# Changes to a minibinder against MlaB

The target is the intermembrane phospholipid transport system binding protein MlaB, from Gammaproteobacteria.

Target sequence: MSESLSWMQTGDTLALSGELDQVVLLPLWEMREEAVKGITCIDLSRVSRVDTGGLALLLHLIDLAKKQGNNVTLQGVNDKVYTLAKLYNLPADVLPR

Starting binder sequence: SNEYDERLIERGFDALEEAVKEYKREGDKEAVEEAIEYAEEVLEELERRSREYADFFRALLAFLREPLIKMIQ

Modelled complex:
Amino acid sequence: MSESLSWMQTGDTLALSGELDQVVLLPLWEMREEAVKGITCIDLSRVSRVDTGGLALLLHLIDLAKKQGNNVTLQGVNDKVYTLAKLYNLPADVLPR
Amino acid sequence: SNEYDERLIERGFDALEEAVKEYKREGDKEAVEEAIEYAEEVLEELERRSREYADFFRALLAFLREPLIKMIQ
């Protein structure tokens, strides 16, 4: 079993750590409203793996923050996230910089 | 937590990912169509079993549905 996902808000940044995949996503899903409250940045630099479910959750978190009135940028995004977005032909602007 | 529901979700996302990879390699549109149908069946089963897991899968699948449909048109 791979490292579980954890998250922490520091200032206006939501930092994710571990694996952004499948079954480990549910705790973050359950806490999603609180996790994105007041943030303007999601930091992925400590995320080791990403799959389709993880990408979809990331997109949902970005959208959720926007509905709460905050535009979010991403930092620390690795090539795997971009590869997955390209795999699904997602527009470039779904991963805001 | 229910391991069965978690495995259903895992299989749903894995089927989509593998089908799209096969489509990109070999042009097999049917593989993607079948994976979309399978993901819908996973959602229907989750809806019968657990609102929590159904809401989770439905919300995430929504970001992929239109891109997938457009890809194979």
């Amino acid at each position: 079993m791979s490292e579980s996902l954890s998250w922490m808000q520091t200032g206006d940044t939501l930092a994710l750590s571990g694996e952004l995949d499948q079954v480990v996503l549910l705790p973050l899903w359950e806490m999603r409203e609180e996790a994105v409250k007041g943030i303007t940045c999601i930091d992925l630099s400590r995320v080791s793996r990403v799959d389709t479910g993880g990408l979809a959750l990331l997109l949902h978190l970005i959208d959720l923050a926007k509905k709460q009135g905050n535009n979010v940028t991403l930092q620390g995004v690795n090539d795997k996230v971009y590869t997955l977005a390209k795999l699904y032909n997602l527009p470039a602007d779904v991963l805001p910089r | 937590s229910n391991e069965y529901d978690e495995r259903l979700i895992e299989r749903g996302f894995d089927a989509l990912e593998e089908a799209v990879k096969e489509y990109k390699r070999e042009g097999d549109k049917e593989a993607v169509e079948e994976a979309i149908e399978y993901a819908e069946e996973v959602l229907e089963e989750l809806e019968r079993r657990s609102r929590e897991y159904a809401d989770f899968f439905r919300a995430l699948l929504a970001f992929l549905r239109e891109p997938l449909i457009k890809m194979i048109q």

All structures and shifts in binding described here are computed predictions, unconfirmed by measurement.

## Leu60 to Phe, Phe63 to Ala

With phenylalanine in place of the binder's Leu60 and alanine in place of Phe63, predicted affinity falls. Both sit on helix 3. The new ring trades the target's Leu57 for Thr52, while alanine gives up packing against target Leu59, His60 and Asp63. Either change could be responsible.

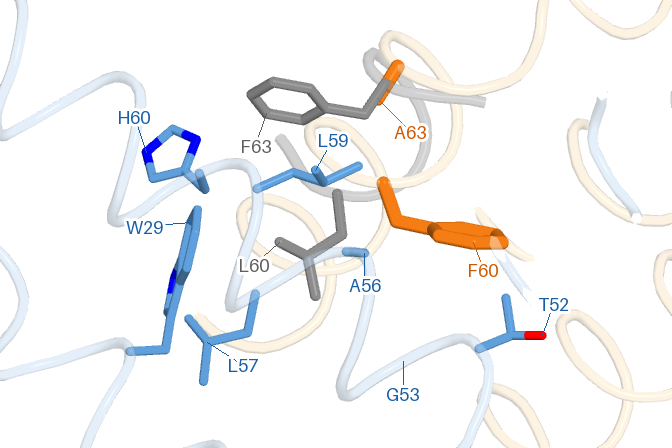
Phe60 and Ala63 near target Ala56, Leu57 and His60, with old side chains gray, new ones orange and target residues blue. Dashes in these pictures mark polar contacts in a single prediction; some don't hold up in repeat predictions, and the text doesn't count them.

## Glu6 to Tyr, Asp55 to Ile

Tyrosine in place of Glu6 and isoleucine in place of Asp55 leave predicted affinity about level. On helix 1, tyrosine keeps contact with target Val23 and adds packing and a backbone hydrogen bond at Gln22. Position 55 only grazes target Trp29 either way. The starting design remains the incumbent.

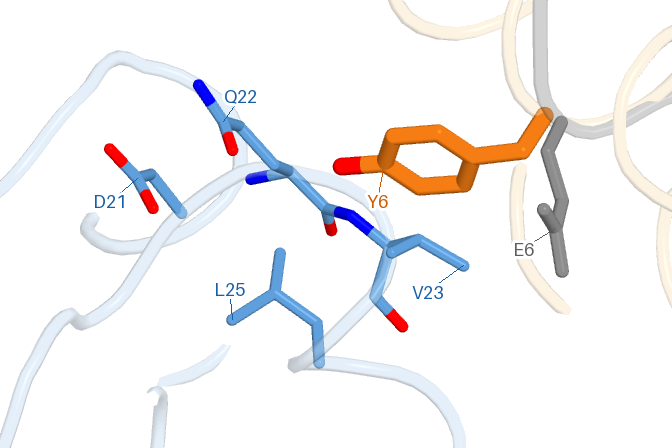
Tyrosine in place of Glu6, beside target Gln22 and Val23.

## Leu16 to Asp

Aspartate in place of Leu16 makes a poorer predicted binder. Neither residue does more than brush target Tyr88, but the binder's Asp14 loses its hydrogen bond to target Gln22. Aspartate is charged and a poor helix former, so it may unsettle helix 1.

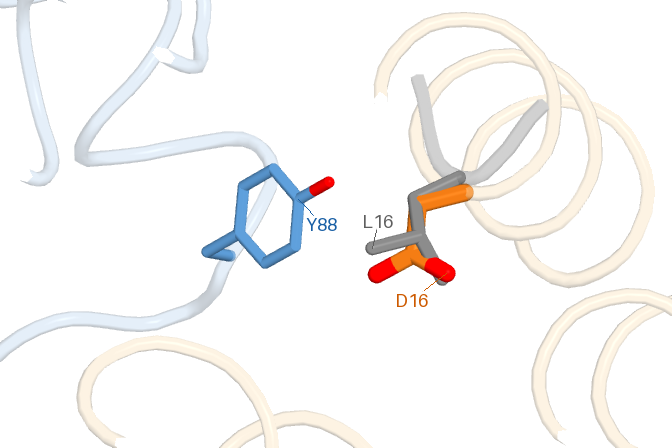
Aspartate in place of Leu16, near target Tyr88.

## Leu60 to Ile

Isoleucine in place of Leu60 is expected to reduce affinity. Leucine lies against the target's Ala56 and Leu57, whereas isoleucine reaches only Ala56. Since the two are similarly hydrophobic, the difference probably lies in where the side chain branches.

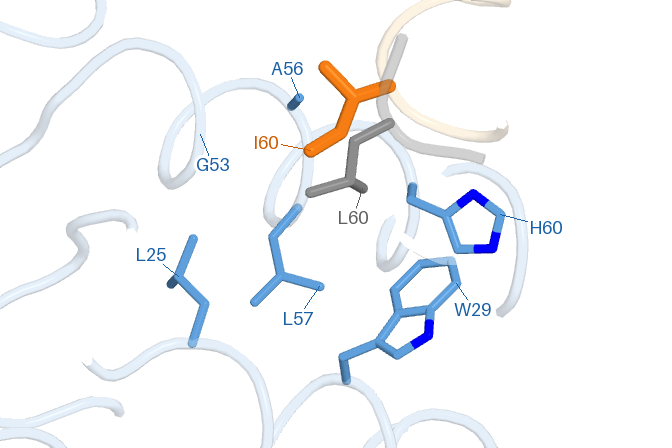
Isoleucine in place of Leu60, facing target Ala56 and Leu57.

## Glu17 to Gly, Leu68 to Met

The candidate with glycine in place of Glu17 and methionine in place of Leu68 has lower predicted affinity. Methionine still meets target Tyr88, but glycine forfeits the hydrogen bond to target Thr52. The binder's Lys24 also loses its bonds to the target backbone, perhaps because glycine loosens helix 1.

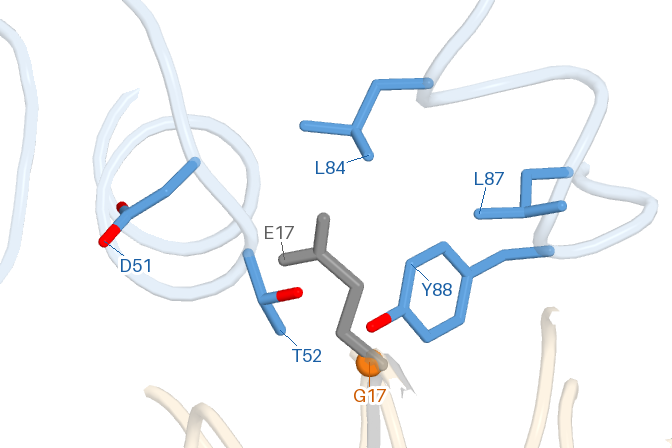
Glycine in place of Glu17, near target Thr52 and Tyr88.

## Glu6 to Met, Leu68 to Tyr

With methionine in place of Glu6 and tyrosine in place of Leu68, predicted affinity falls sharply. They retain their respective target partners, Val23 and Tyr88, though binder Asp14 loses its hydrogen bond. The contacts do not explain so large a drop.

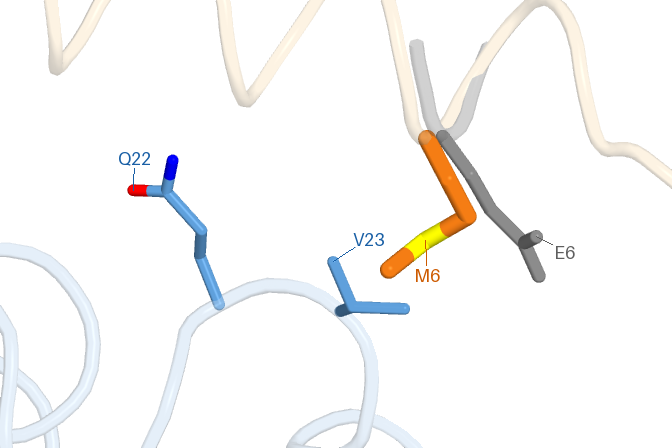
Methionine in place of Glu6, beside target Gln22 and Val23.

## Pro67 to Trp

Tryptophan in place of Pro67 gives a poorer predicted binder. Proline, late in helix 3, rests on target Leu90, and the indole extends that contact to Pro91 and Val94. Touching more of the target does not help here, possibly because the large ring is awkward to accommodate.

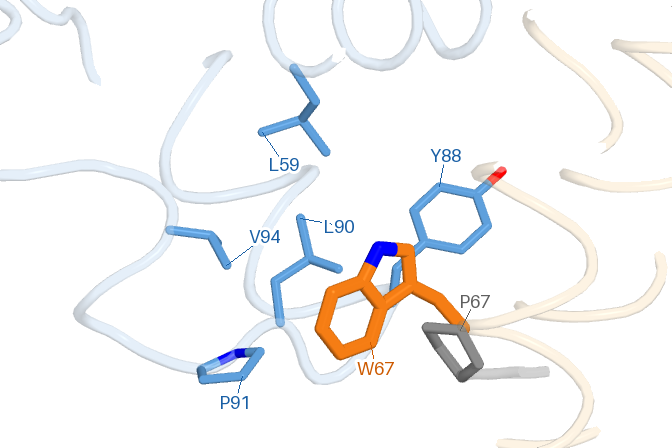
Tryptophan in place of Pro67, by target Leu90, Pro91 and Val94.

## Ala59 to Trp, Leu60 to Val

Tryptophan in place of Ala59, together with valine in place of Leu60, is expected to reduce affinity. Position 59 spreads from target Trp29 onto Ala56 and His60, but valine falls short of target Leu57. The binder's Phe63 also leaves target His60 and Asp63, suggesting that the indole competes with it for space.

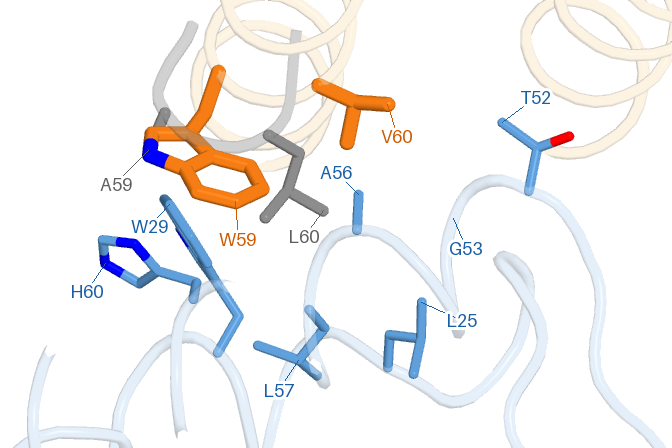
Trp59 and Val60 replacing alanine and leucine, opposite target Trp29, Ala56 and His60.

## Phe13 to Met, Glu52 to Arg

With methionine in place of Phe13 and arginine in place of Glu52, predicted affinity hardly moves. Arginine turns a like-charge encounter with target Glu30 into a salt bridge and leans on Leu26. Methionine keeps target Thr52 but exchanges Gly53 for Gln22, and binder Leu60 slips off target Leu57. Gains and losses may cancel.

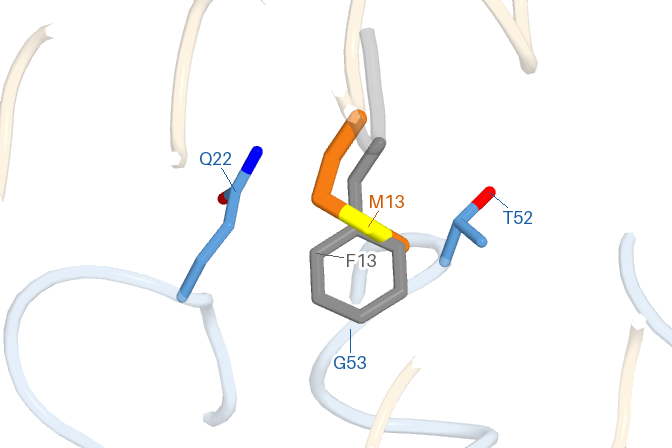
Methionine in place of Phe13, near target Gln22, Thr52 and Gly53.

## Lys24 to Trp, Phe63 to Thr

Tryptophan in place of Lys24 and threonine in place of Phe63 roughly tie with the incumbent by the score. Lysine hydrogen-bonds to target Asn89 and the backbone of Lys86 and Leu87. Tryptophan keeps only the Leu87 bond, perhaps compensating by lying against Asn89. Threonine retains just target His60.

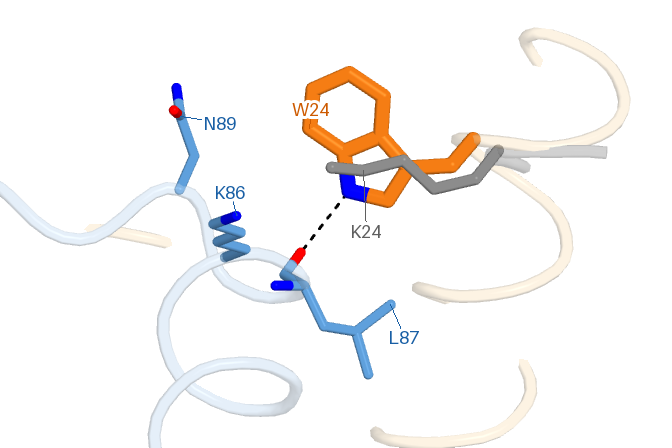
Tryptophan in place of Lys24, by target Lys86, Leu87 and Asn89.

## Glu10 to Met, Leu60 to Phe

Methionine in place of Glu10 and phenylalanine in place of Leu60 lower predicted affinity. Position 10 largely withdraws from target Gln22, and the ring at 60 again meets target Thr52 instead of Leu57. Binder Phe56 and Leu68 lose packing too, as though helix 3 sits less snugly.

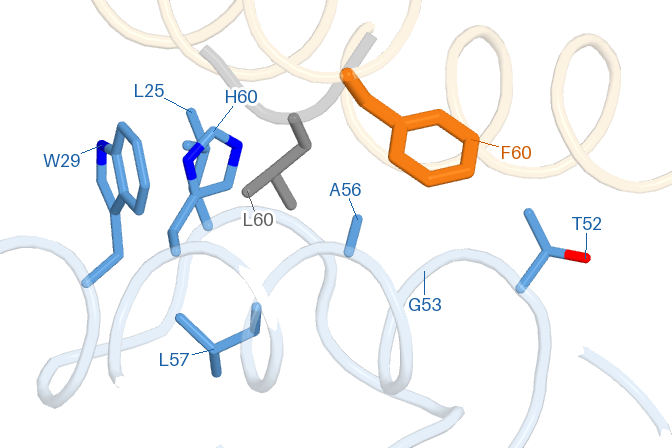
Phenylalanine in place of Leu60, near target Thr52, Ala56 and Leu57.

## Glu10 to Ala, Glu52 to Arg

With alanine in place of Glu10 and arginine in place of Glu52, predicted affinity rises. Alanine lets go of target Gln22, while arginine again bridges to target Glu30. Replacing repulsion with attraction is the likeliest gain, although neither change is tested alone. This candidate becomes the incumbent.

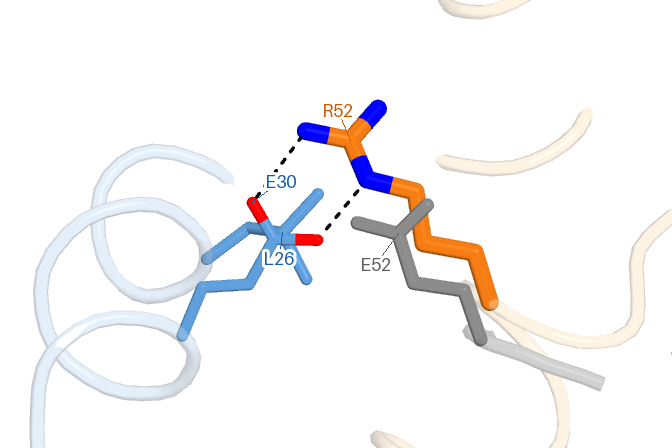
Arginine in place of Glu52, beside target Leu26 and Glu30.

## Ala59 to Ile, Leu64 to Ser

The candidate with isoleucine in place of Ala59 and serine in place of Leu64 is inferior by the score. Isoleucine adds target His60 to its Trp29 contact, but small, polar serine scarcely reaches target Tyr88, which leucine covered. Losing that hydrophobic contact is a plausible cause.

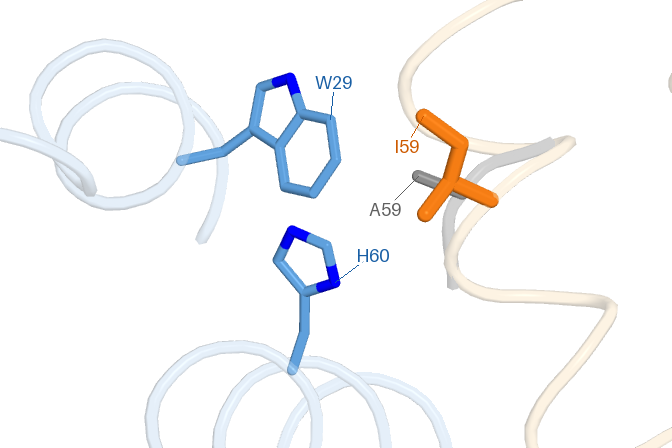
Isoleucine in place of Ala59, near target Trp29 and His60.

## Phe63 to Ile, Met71 to Leu

Isoleucine in place of Phe63 and leucine in place of Met71 leave predicted affinity essentially unchanged. Isoleucine holds target Leu59 and His60, swapping Asp63 for Ala56, and position 71 shifts from target Tyr88 to Asn89. Neither change is kept.

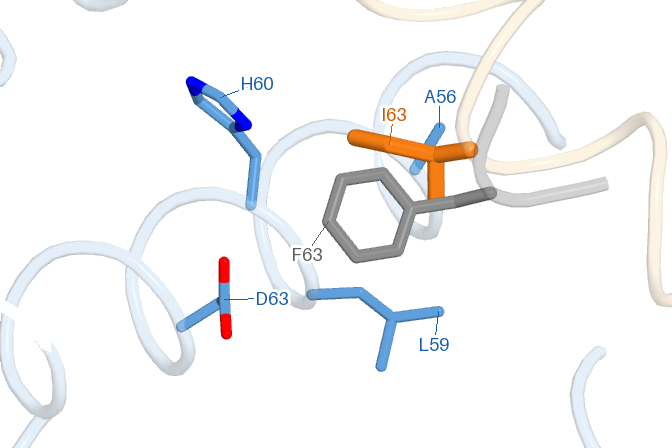
Isoleucine in place of Phe63, opposite target Ala56, Leu59 and His60.

## Lys24 to Arg, Tyr53 to Asn

Arginine in place of Lys24 and asparagine in place of Tyr53 make a poorer predicted binder. Despite keeping the charge, arginine loses the hydrogen bonds to target Lys86 and Asn89. Asparagine only skims target Leu26, where the tyrosine rested. Both losses could contribute.

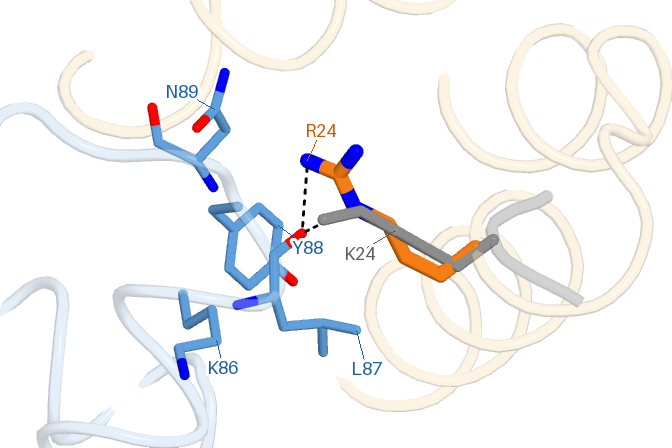
Arginine in place of Lys24, near target Lys86, Leu87 and Asn89.

## Phe63 to Leu

With leucine in place of Phe63, predicted affinity holds steady. Leucine also trades target Asp63 for Ala56 while staying on Leu59 and His60, so this patch does not appear to need an aromatic ring. The incumbent stands.

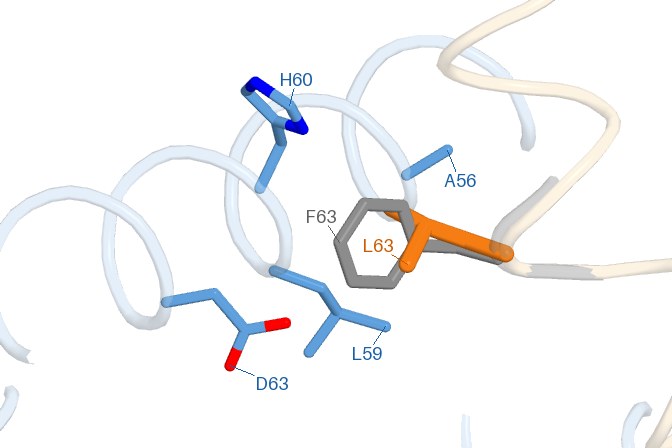
Leucine in place of Phe63, facing target Ala56, Leu59 and His60.

## Phe56 to Met

Methionine in place of Phe56 is expected to enhance affinity, and is carried forward. From helix 3 it meets the same target residues, Leu25, Leu26 and Trp29, and its flexible chain may fit them better than a rigid ring. The backbone of binder Ala10 also gains a hydrogen bond to target Gln22.

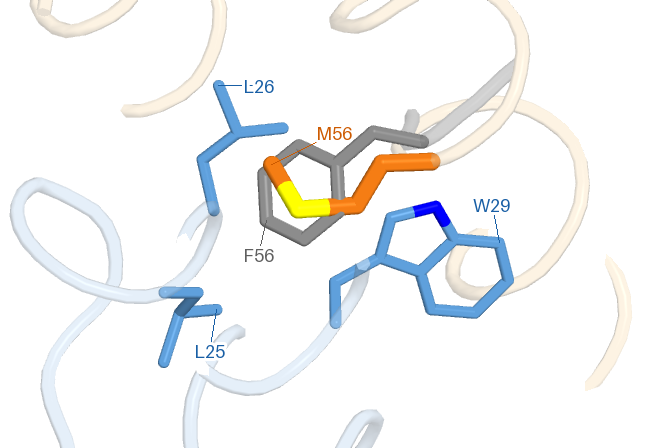
Methionine in place of Phe56, against target Leu25, Leu26 and Trp29.

## Asp14 to Glu

Glutamate in place of Asp14 makes little difference to predicted affinity and is not kept. The longer side chain loses the hydrogen bond to target Gln22, suggesting that this bond contributes little here.

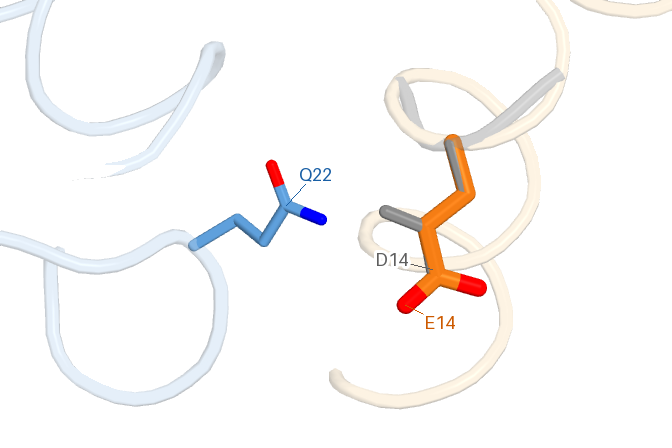
Glutamate in place of Asp14, beside target Gln22.

## Phe63 to Ile, Leu68 to Ile

With isoleucine in place of both Phe63 and Leu68, predicted affinity is higher. Ile63 keeps target Leu59 and His60 but releases Asp63, Ile68 stays on target Tyr88, and binder Leu64 gains target Ala56. Helix 3 may seat better, though the contacts single out neither change. Both are kept.

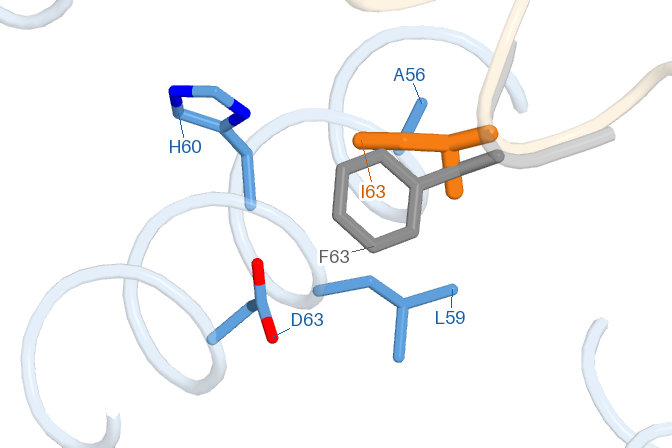
Isoleucine in place of Phe63, near target Leu59, His60 and Asp63.

## The final design and what MlaB wants

That last candidate is the best overall. It carries Ala10, Arg52, Met56, Ile63 and Ile68, and is a far better predicted binder than the start, with a confidently modelled interface.

Final binder sequence: SNEYDERLIARGFDALEEAVKEYKREGDKEAVEEAIEYAEEVLEELERRSRRYADMFRALLAILREPIIKMIQ

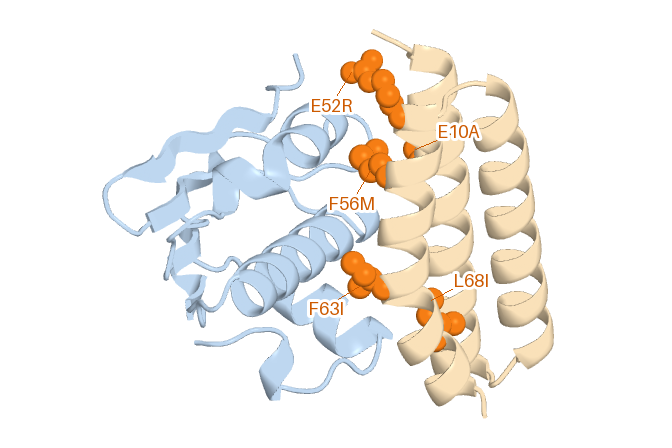
The final complex, with the target pale blue, the binder pale orange and changed side chains as orange spheres.

The predictions favor medium-sized hydrophobic side chains along helix 3: methionine at 56 against target Leu25, Leu26 and Trp29, leucine at 60 against Ala56 and Leu57, and isoleucine at 63 and 68 against Leu59, His60 and Tyr88. Position 63 is fairly tolerant, whereas every candidate replacing Leu60 scores lower. A positive charge at 52 appears to suit target Glu30.

On helix 1, they favor keeping Phe13 over target Thr52 and Gly53, Glu17 bonded to Thr52, and Lys24 bonded to Lys86, Leu87 and Asn89. They argue against aspartate at 16 and tryptophan at 67 and, less certainly because the changes came in pairs, against glycine at 17, extra bulk at 59, tyrosine at 68 and small polar residues at 53 or 64.